# Designing a minibinder for a lipoyl-binding domain

The target is a lipoyl-binding domain-containing protein from Actinomycetota.

Target sequence: MTEALIDHGEGLVVPERMIVSPSVGTFRPVDLGEGSHVTRGQTVGMLDGPGTSTPVESPFAGRLVGMLAHPGERIREGQPIAWLRV

Starting binder sequence: NPAENEILTPEQEKMIRELREMIRLAREGKASFYEIWQLLRKVQEEGGSPKAEQLAGELMRIYKEMRRQ

Predicted starting complex, target first:
Amino acid sequence: MTEALIDHGEGLVVPERMIVSPSVGTFRPVDLGEGSHVTRGQTVGMLDGPGTSTPVESPFAGRLVGMLAHPGERIREGQPIAWLRV
Amino acid sequence: NPAENEILTPEQEKMIRELREMIRLAREGKASFYEIWQLLRKVQEEGGSPKAEQLAGELMRIYKEMRRQ
């Protein structure tokens, strides 16, 4: 593949996107491996708080490049959770 | 694509400079996780030129590596 081939932009570089956390909480990932296909709306993990759990849903369809949050990590709102190639 | 790069707005050029500087700092161990992901979020939310998207991908790979350690 060369740069500028079949594209919706200026090359073959597939855009990469972050799934960011909608809220604060302790991260509990779902069982997804690198290279897994993620659909739009798919939950990639949960944010646990006192008496609550909030899903982290992907706003994009794509392939999981990697998880950026660790299991059990305390997450800030807007913090990157996962990295996709869309 | 040089012709498309010649159309960059001042904001797009600034974003490219910010990304290059952050990549340099991150490789030197002088950038915090917070600084890196705030810039990556900015690029994602505002939309970057093709060059900015390329640099953001490079920075994200560095960020991912830092998180593994």

All structures, and every verdict on whether a mutation helps, harms or preserves binding, are computed rather than measured.

## The contact faces of helices 3 and 4

Trial 1. The binder's Glu53, on helix 4, forms a salt bridge with the target's Arg17. What happens when E53Q removes its charge?

Result: The mutation is predicted to be tolerated, with no gain, so the starting design remains the parent sequence, the best so far and the basis for the next trial. Gln53 loses the bridge and only grazes the target's Val13, suggesting that this ion pair contributes little.

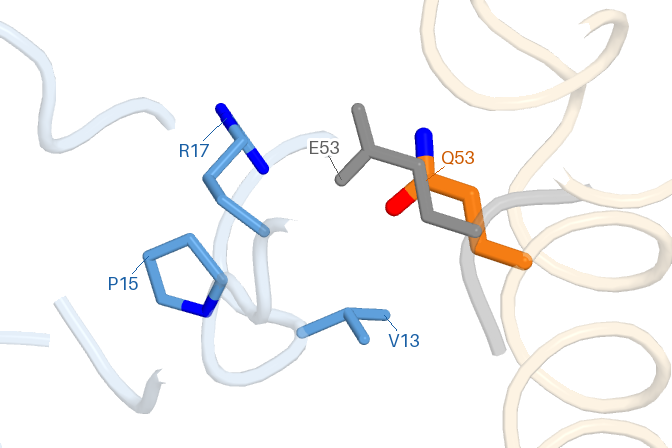
E53Q near the target's Val13, Pro15 and Arg17, with the old side chain in gray, the new one in orange and target residues in blue. Only one of the repeated predictions is pictured each time, with dashes for its possible hydrogen bonds; the discussion ignores those that don't recur across predictions.

Trial 2. The binder's Tyr63, also on helix 4, rests against the target's Leu68 and Pro80. How does Y63F, which removes the hydroxyl, fare?

Result: It is predicted to weaken binding and is dropped. The variant cannot be placed reliably on the target. The hydroxyl appears useful, although the original contacts do not show why.

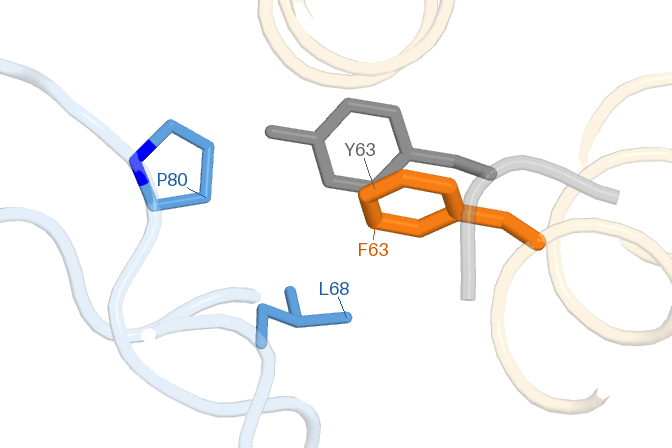
Y63F beside the target's Leu68 and Pro80.

Trial 3. The binder's Trp37, on helix 3, lies against the target's Gln79 and Pro80. On helix 4, Gly57 skims the target's Glu16 and Trp83, while Arg67 hydrogen-bonds to the target's Leu68 and His70 and pairs with its Glu73. What does W37Y/G57W/R67F do?

Result: The combination is predicted to be damaging and is not kept. No dependable binding arrangement emerges. A smaller ring at 37, added bulk at 57 or the lost charge at 67 could each be responsible.

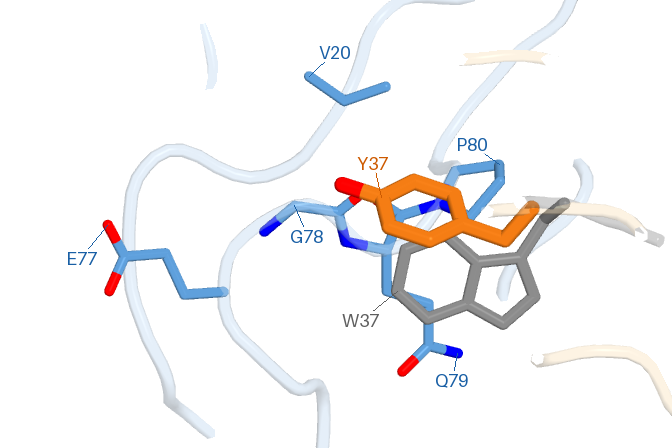
W37Y, overlaid on the parent's pose, near the target's Val20, Gly78, Gln79 and Pro80.

Trial 4. The binder's Lys64, on helix 4, forms a salt bridge with the target's Glu34, hydrogen-bonds to its Val65 backbone and touches its Leu68 and Trp83. What is the effect of K64M?

Result: K64M is predicted to strengthen binding and joins the parent sequence. Met64 gives up the polar interactions but stays against Leu68 and Trp83. This hydrophobic patch probably suits methionine because it offers similar reach without the cost of partly burying a charge.

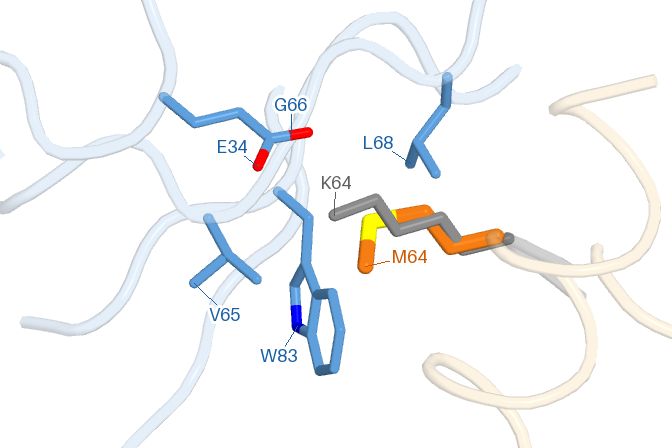
K64M among the target's Glu34, Val65, Leu68 and Trp83.

Trial 5. The binder's Trp37 now covers the target's Gly78 as well as Gln79 and Pro80. Binder Gly57 still makes only marginal contact, and binder Arg67 retains its bonds to the target's Leu68, His70 and Glu73. What follows from W37H/G57K/R67Y?

Result: This variant is predicted to bind far more weakly and is discarded. Its placement is uncertain. Shrinking the ring at 37 and removing the arginine at 67 are plausible costs, as in trial 3, but neither is isolated.

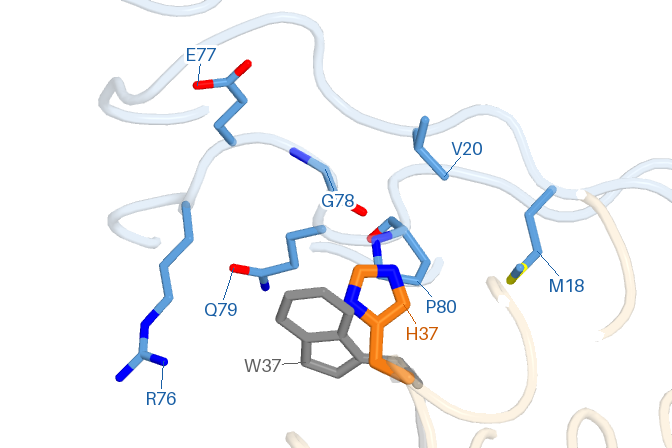
W37H, overlaid on the parent's pose, near the target's Met18, Val20 and Arg76 through Pro80.

## Around the target's Met18

Trial 6. The binder's Leu40, on helix 3, touches the target's Met18. On helix 4, Gln54 meets the target's Val13, and Met60 spans the target's Met18, Leu68 and Trp83. How does L40W/Q54F/M60V compare?

Result: Predicted binding weakens sharply, and the parent sequence stands. No trustworthy complex is obtained. The added rings may crowd the interface, or the short valine may leave a gap.

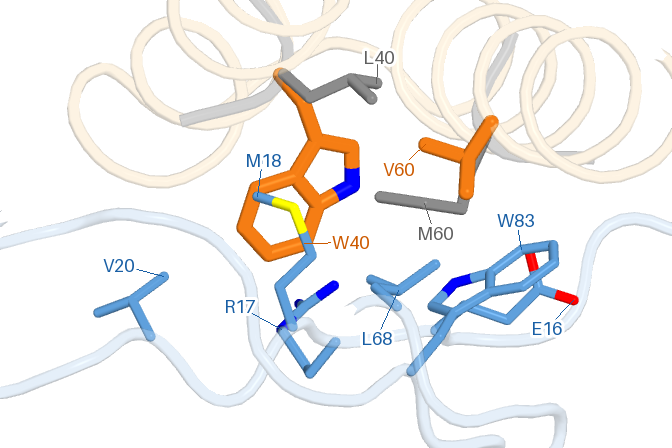
M60V and L40W, overlaid on the parent's pose, near the target's Met18, Val20, Leu68 and Trp83.

Trial 7. The binder's Gln44, on helix 3, lies along the target's strand residues Arg17 and Met18 and hydrogen-bonds to the Met18 backbone. What if Q44W puts a large aromatic ring here?

Result: The mutation is predicted to be severely damaging and is set aside. The binder has no clear placement. Tryptophan probably cannot reproduce the hydrogen bond made by glutamine's amide.

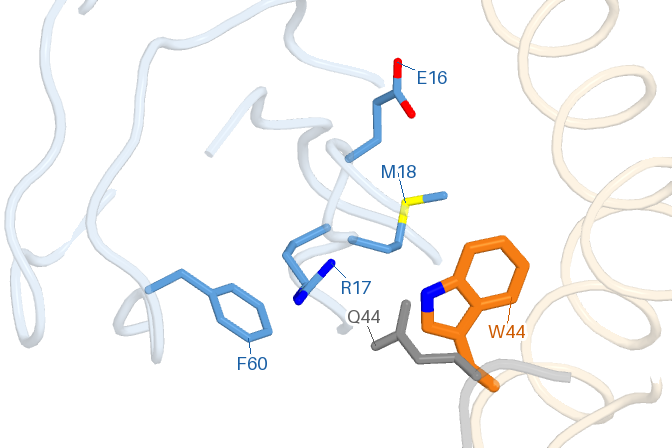
Q44W beside the target's Glu16, Arg17, Met18 and Phe60.

Trial 8. How does Q44V fare, replacing the same binder glutamine and its backbone bond with a small hydrophobic side chain?

Result: Much weaker binding is predicted, so Gln44 stays. The complex is again uncertain. Since a small residue also fares badly, excess bulk is unlikely to be the whole explanation, and valine's side chain cannot hydrogen-bond.

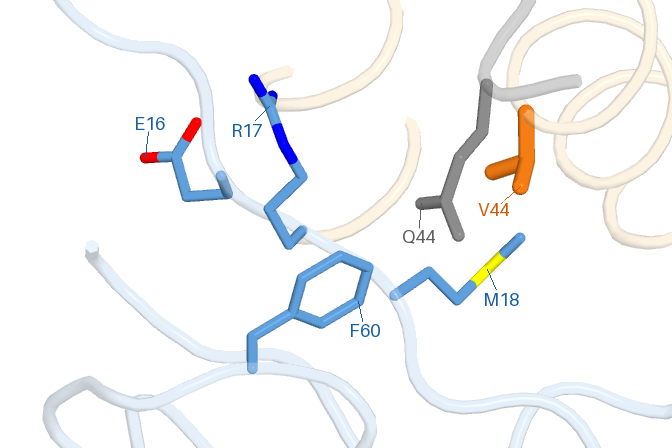
Q44V with the target's Glu16, Arg17, Met18 and Phe60.

Trial 9. Q44N keeps the amide that the binder's Gln44 presents to the target's Met18, on a side chain one carbon shorter. What is the outcome?

Result: This too is predicted to weaken binding greatly and is dropped, with no reliable structure to inspect. Together, these substitutions suggest that the position needs both an amide and enough length to reach the target's backbone.

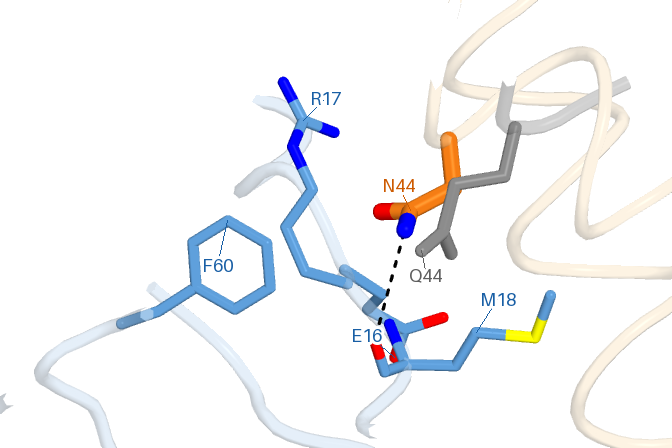
Q44N next to the target's Glu16, Arg17, Met18 and Phe60.

## The Trp83 patch and its surroundings

Trial 10. The binder's Glu53 and Arg68 form salt bridges with the target's Arg17 and Glu34, respectively. Between them on helix 4, Met60 contacts the target's Met18, Leu68 and Trp83. What does E53R/M60H/R68K do?

Result: The set is predicted to be highly damaging and is not carried forward. Both bridges disappear, with Arg53 just brushing the target's Val13 and Lys68 its His70. His60 retains only Trp83. Poorer hydrophobic packing and lost charge pairing may both contribute.

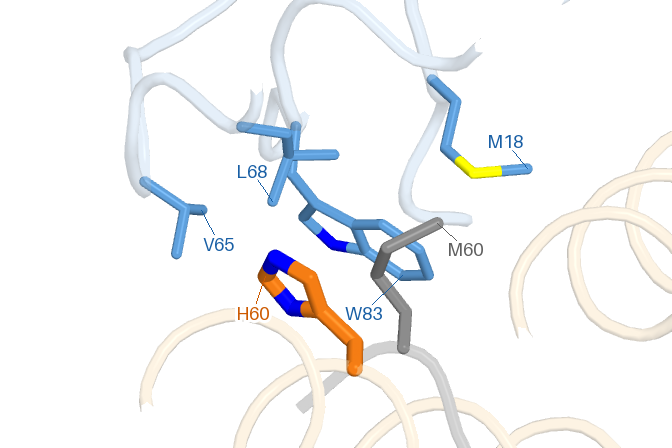
M60H among the target's Met18, Val65, Leu68 and Trp83.

Trial 11. The binder's Arg41, on helix 3, lies across the target's Met18, Val20 and Gly78 and hydrogen-bonds to the Gly78 backbone. Binder Glu53 pairs with target Arg17, and binder Tyr63 touches target Leu68. How does R41M/E53K/Y63F perform?

Result: It is predicted to bind much more weakly, leaving the parent sequence unchanged. Its contacts cannot be assigned with confidence. Y63F was unfavorable alone, and losing Arg41's hydrogen bond or placing lysine near the target's Arg17 may add to the cost.

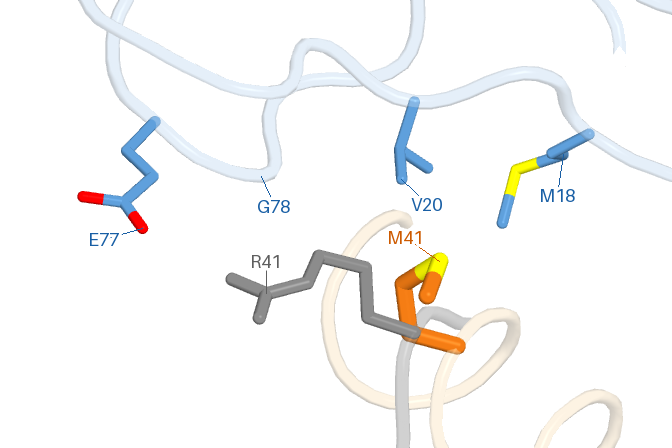
R41M near the target's Met18, Val20, Glu77 and Gly78.

Trial 12. The binder's Met60 reaches the target's Met18, Leu68 and Trp83. What does M60V do on its own?

Result: It is predicted to weaken binding and is rejected. Val60 touches only Trp83, and the binder shifts. Its Trp37 loses the target's Gly78, while its Arg61 and Met64 lose Trp83. Valine seems too short to seat the helix in the same way.

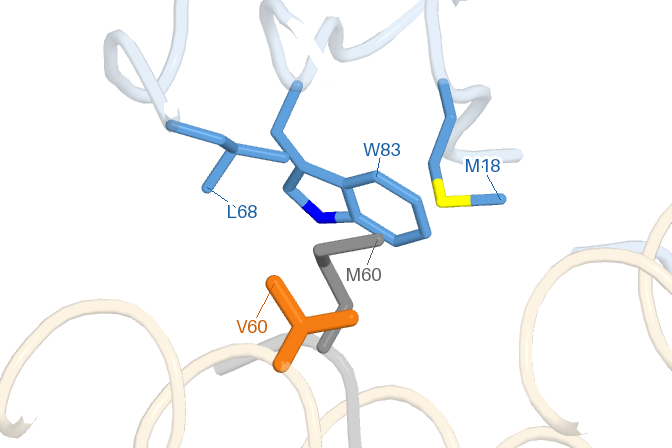
M60V facing the target's Met18, Leu68 and Trp83.

Trial 13. What happens when M60F instead presents an aromatic ring to the hydrophobic patch that the binder's Met60 covers?

Result: A large loss of binding is predicted, and Met60 is retained. No convincing pose is found. Hydrophobicity alone appears insufficient, and a rigid ring may not fit where a flexible chain does.

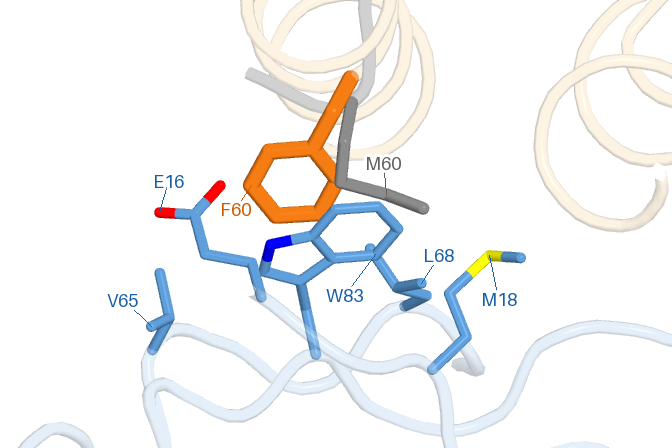
M60F with the target's Glu16, Met18, Val65, Leu68 and Trp83.

Trial 14. Isoleucine is close to methionine in size, but branched. How does M60I fare at this same site between the target's Met18, Leu68 and Trp83?

Result: The variant is predicted to bind more weakly and is not kept. Ile60 holds Met18 and Trp83 but misses Leu68, and the binder's Arg41 loses contact with Met18. Methionine's long, unbranched shape probably explains its advantage over every replacement tried.

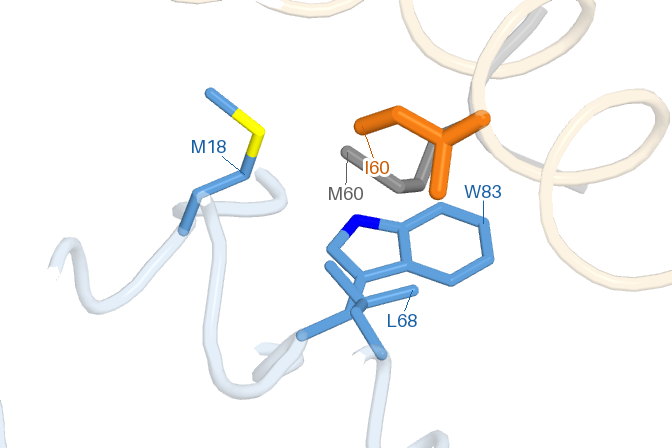
M60I against the target's Met18, Leu68 and Trp83.

## The charged rim

Trial 15. The binder's Tyr34, on helix 3, grazes the target's Arg76. Binder Glu53 pairs with target Arg17, and binder Arg67 bonds to target Leu68, His70 and Glu73. What is the effect of Y34S/E53A/R67N?

Result: These mutations are predicted to be very damaging together and are dropped. The binder shifts, with Ser34 and Ala53 scarcely reaching the target. Asn67 preserves the hydrogen bonds, but the bridges to Arg17 and Glu73 are gone. Since the former was dispensable in trial 1, the latter is a reasonable suspect, though its loss is not tested alone.

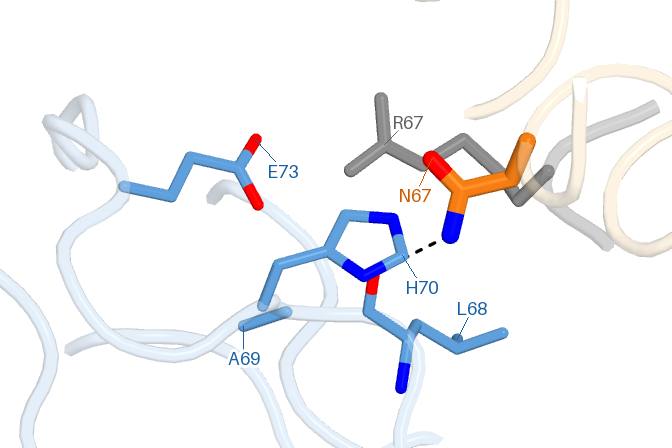
R67N beside the target's Leu68, Ala69, His70 and Glu73.

Trial 16. The binder's Phe33, on helix 3, has no consistent target contact. Binder Glu53 pairs with target Arg17, and binder Gly57 skims target Glu16 and Trp83. What follows from F33E/E53Q/G57R?

Result: The variant is predicted to bind far more tightly and becomes the parent sequence. Arg57 forms a salt bridge with Glu16, and the binder's Trp37 gains contact with the target's Arg76. Neither Glu33 nor Gln53 engages the target steadily. The new bridge is a plausible contributor, but the gain belongs to the three mutations together.

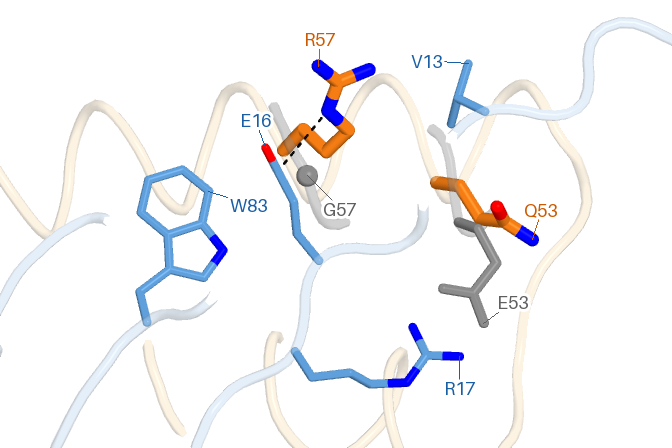
G57R and E53Q near the target's Val13, Glu16, Arg17 and Trp83.

Trial 17. The binder's Tyr34 now rests against the target's Arg76. What does Y34R do?

Result: It is predicted to be tolerated but brings no advantage, so Tyr34 stays. Arg34 still lies against Arg76, bringing like charges close. Surrounding water may soften their repulsion, or this contact may simply matter little.

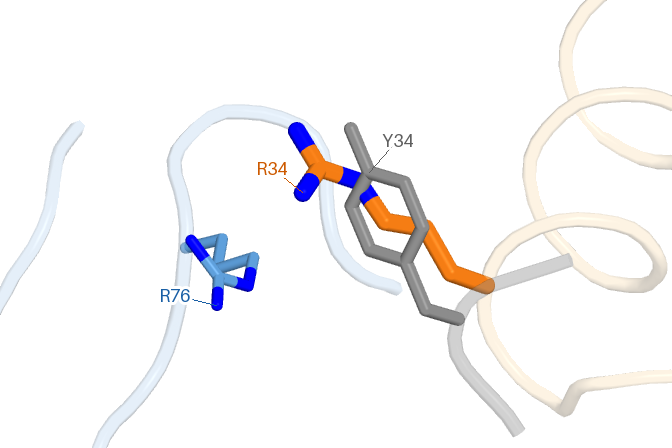
Y34R beside the target's Arg76.

## The whole interface

The best design overall carries F33E/E53Q/G57R/K64M and is predicted to bind far more tightly than the starting design, with a confidently modelled interface.

Final binder sequence: NPAENEILTPEQEKMIRELREMIRLAREGKASEYEIWQLLRKVQEEGGSPKAQQLARELMRIYMEMRRQ

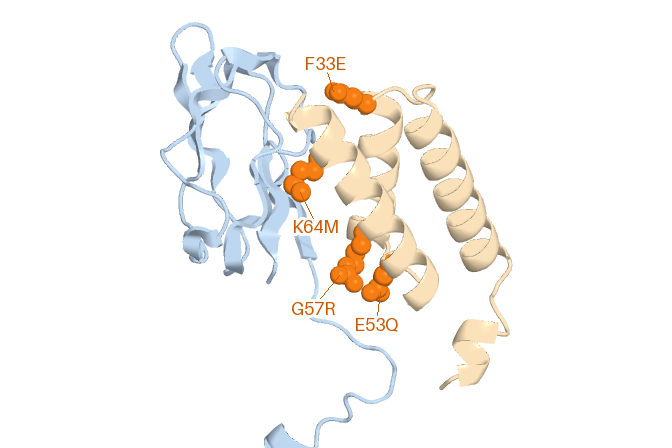
The final complex, with the target in pale blue, the binder in pale orange and the side chains of F33E/E53Q/G57R/K64M as orange spheres.

The predictions favor flexible hydrophobic side chains over the target's Met18, Leu68 and Trp83. On the binder, this means methionine at 60 and 64, with Leu40, Arg61 and Tyr63 packing around them. They also strongly favor Gln44, whose amide reaches the target's Met18 backbone. Single mutations support the choices at 44, 60, 63 and 64.

Around this center, the favored binder lays Trp37 against the target's loop from Arg76 to Pro80 and uses Arg41 to hydrogen-bond to Gly78 in that loop. Its arginines at 57, 67 and 68 meet the target's Glu16, Glu73 and Glu34, respectively. These positions change only in combinations, so their individual importance is less certain. Binder position 53 tolerates glutamine, and 34 tolerates arginine.

The predictions argue against shortening or replacing the binder's Gln44, putting branched or ring-shaped side chains at 60, removing the Tyr63 hydroxyl, or keeping lysine at 64 merely for its salt bridge.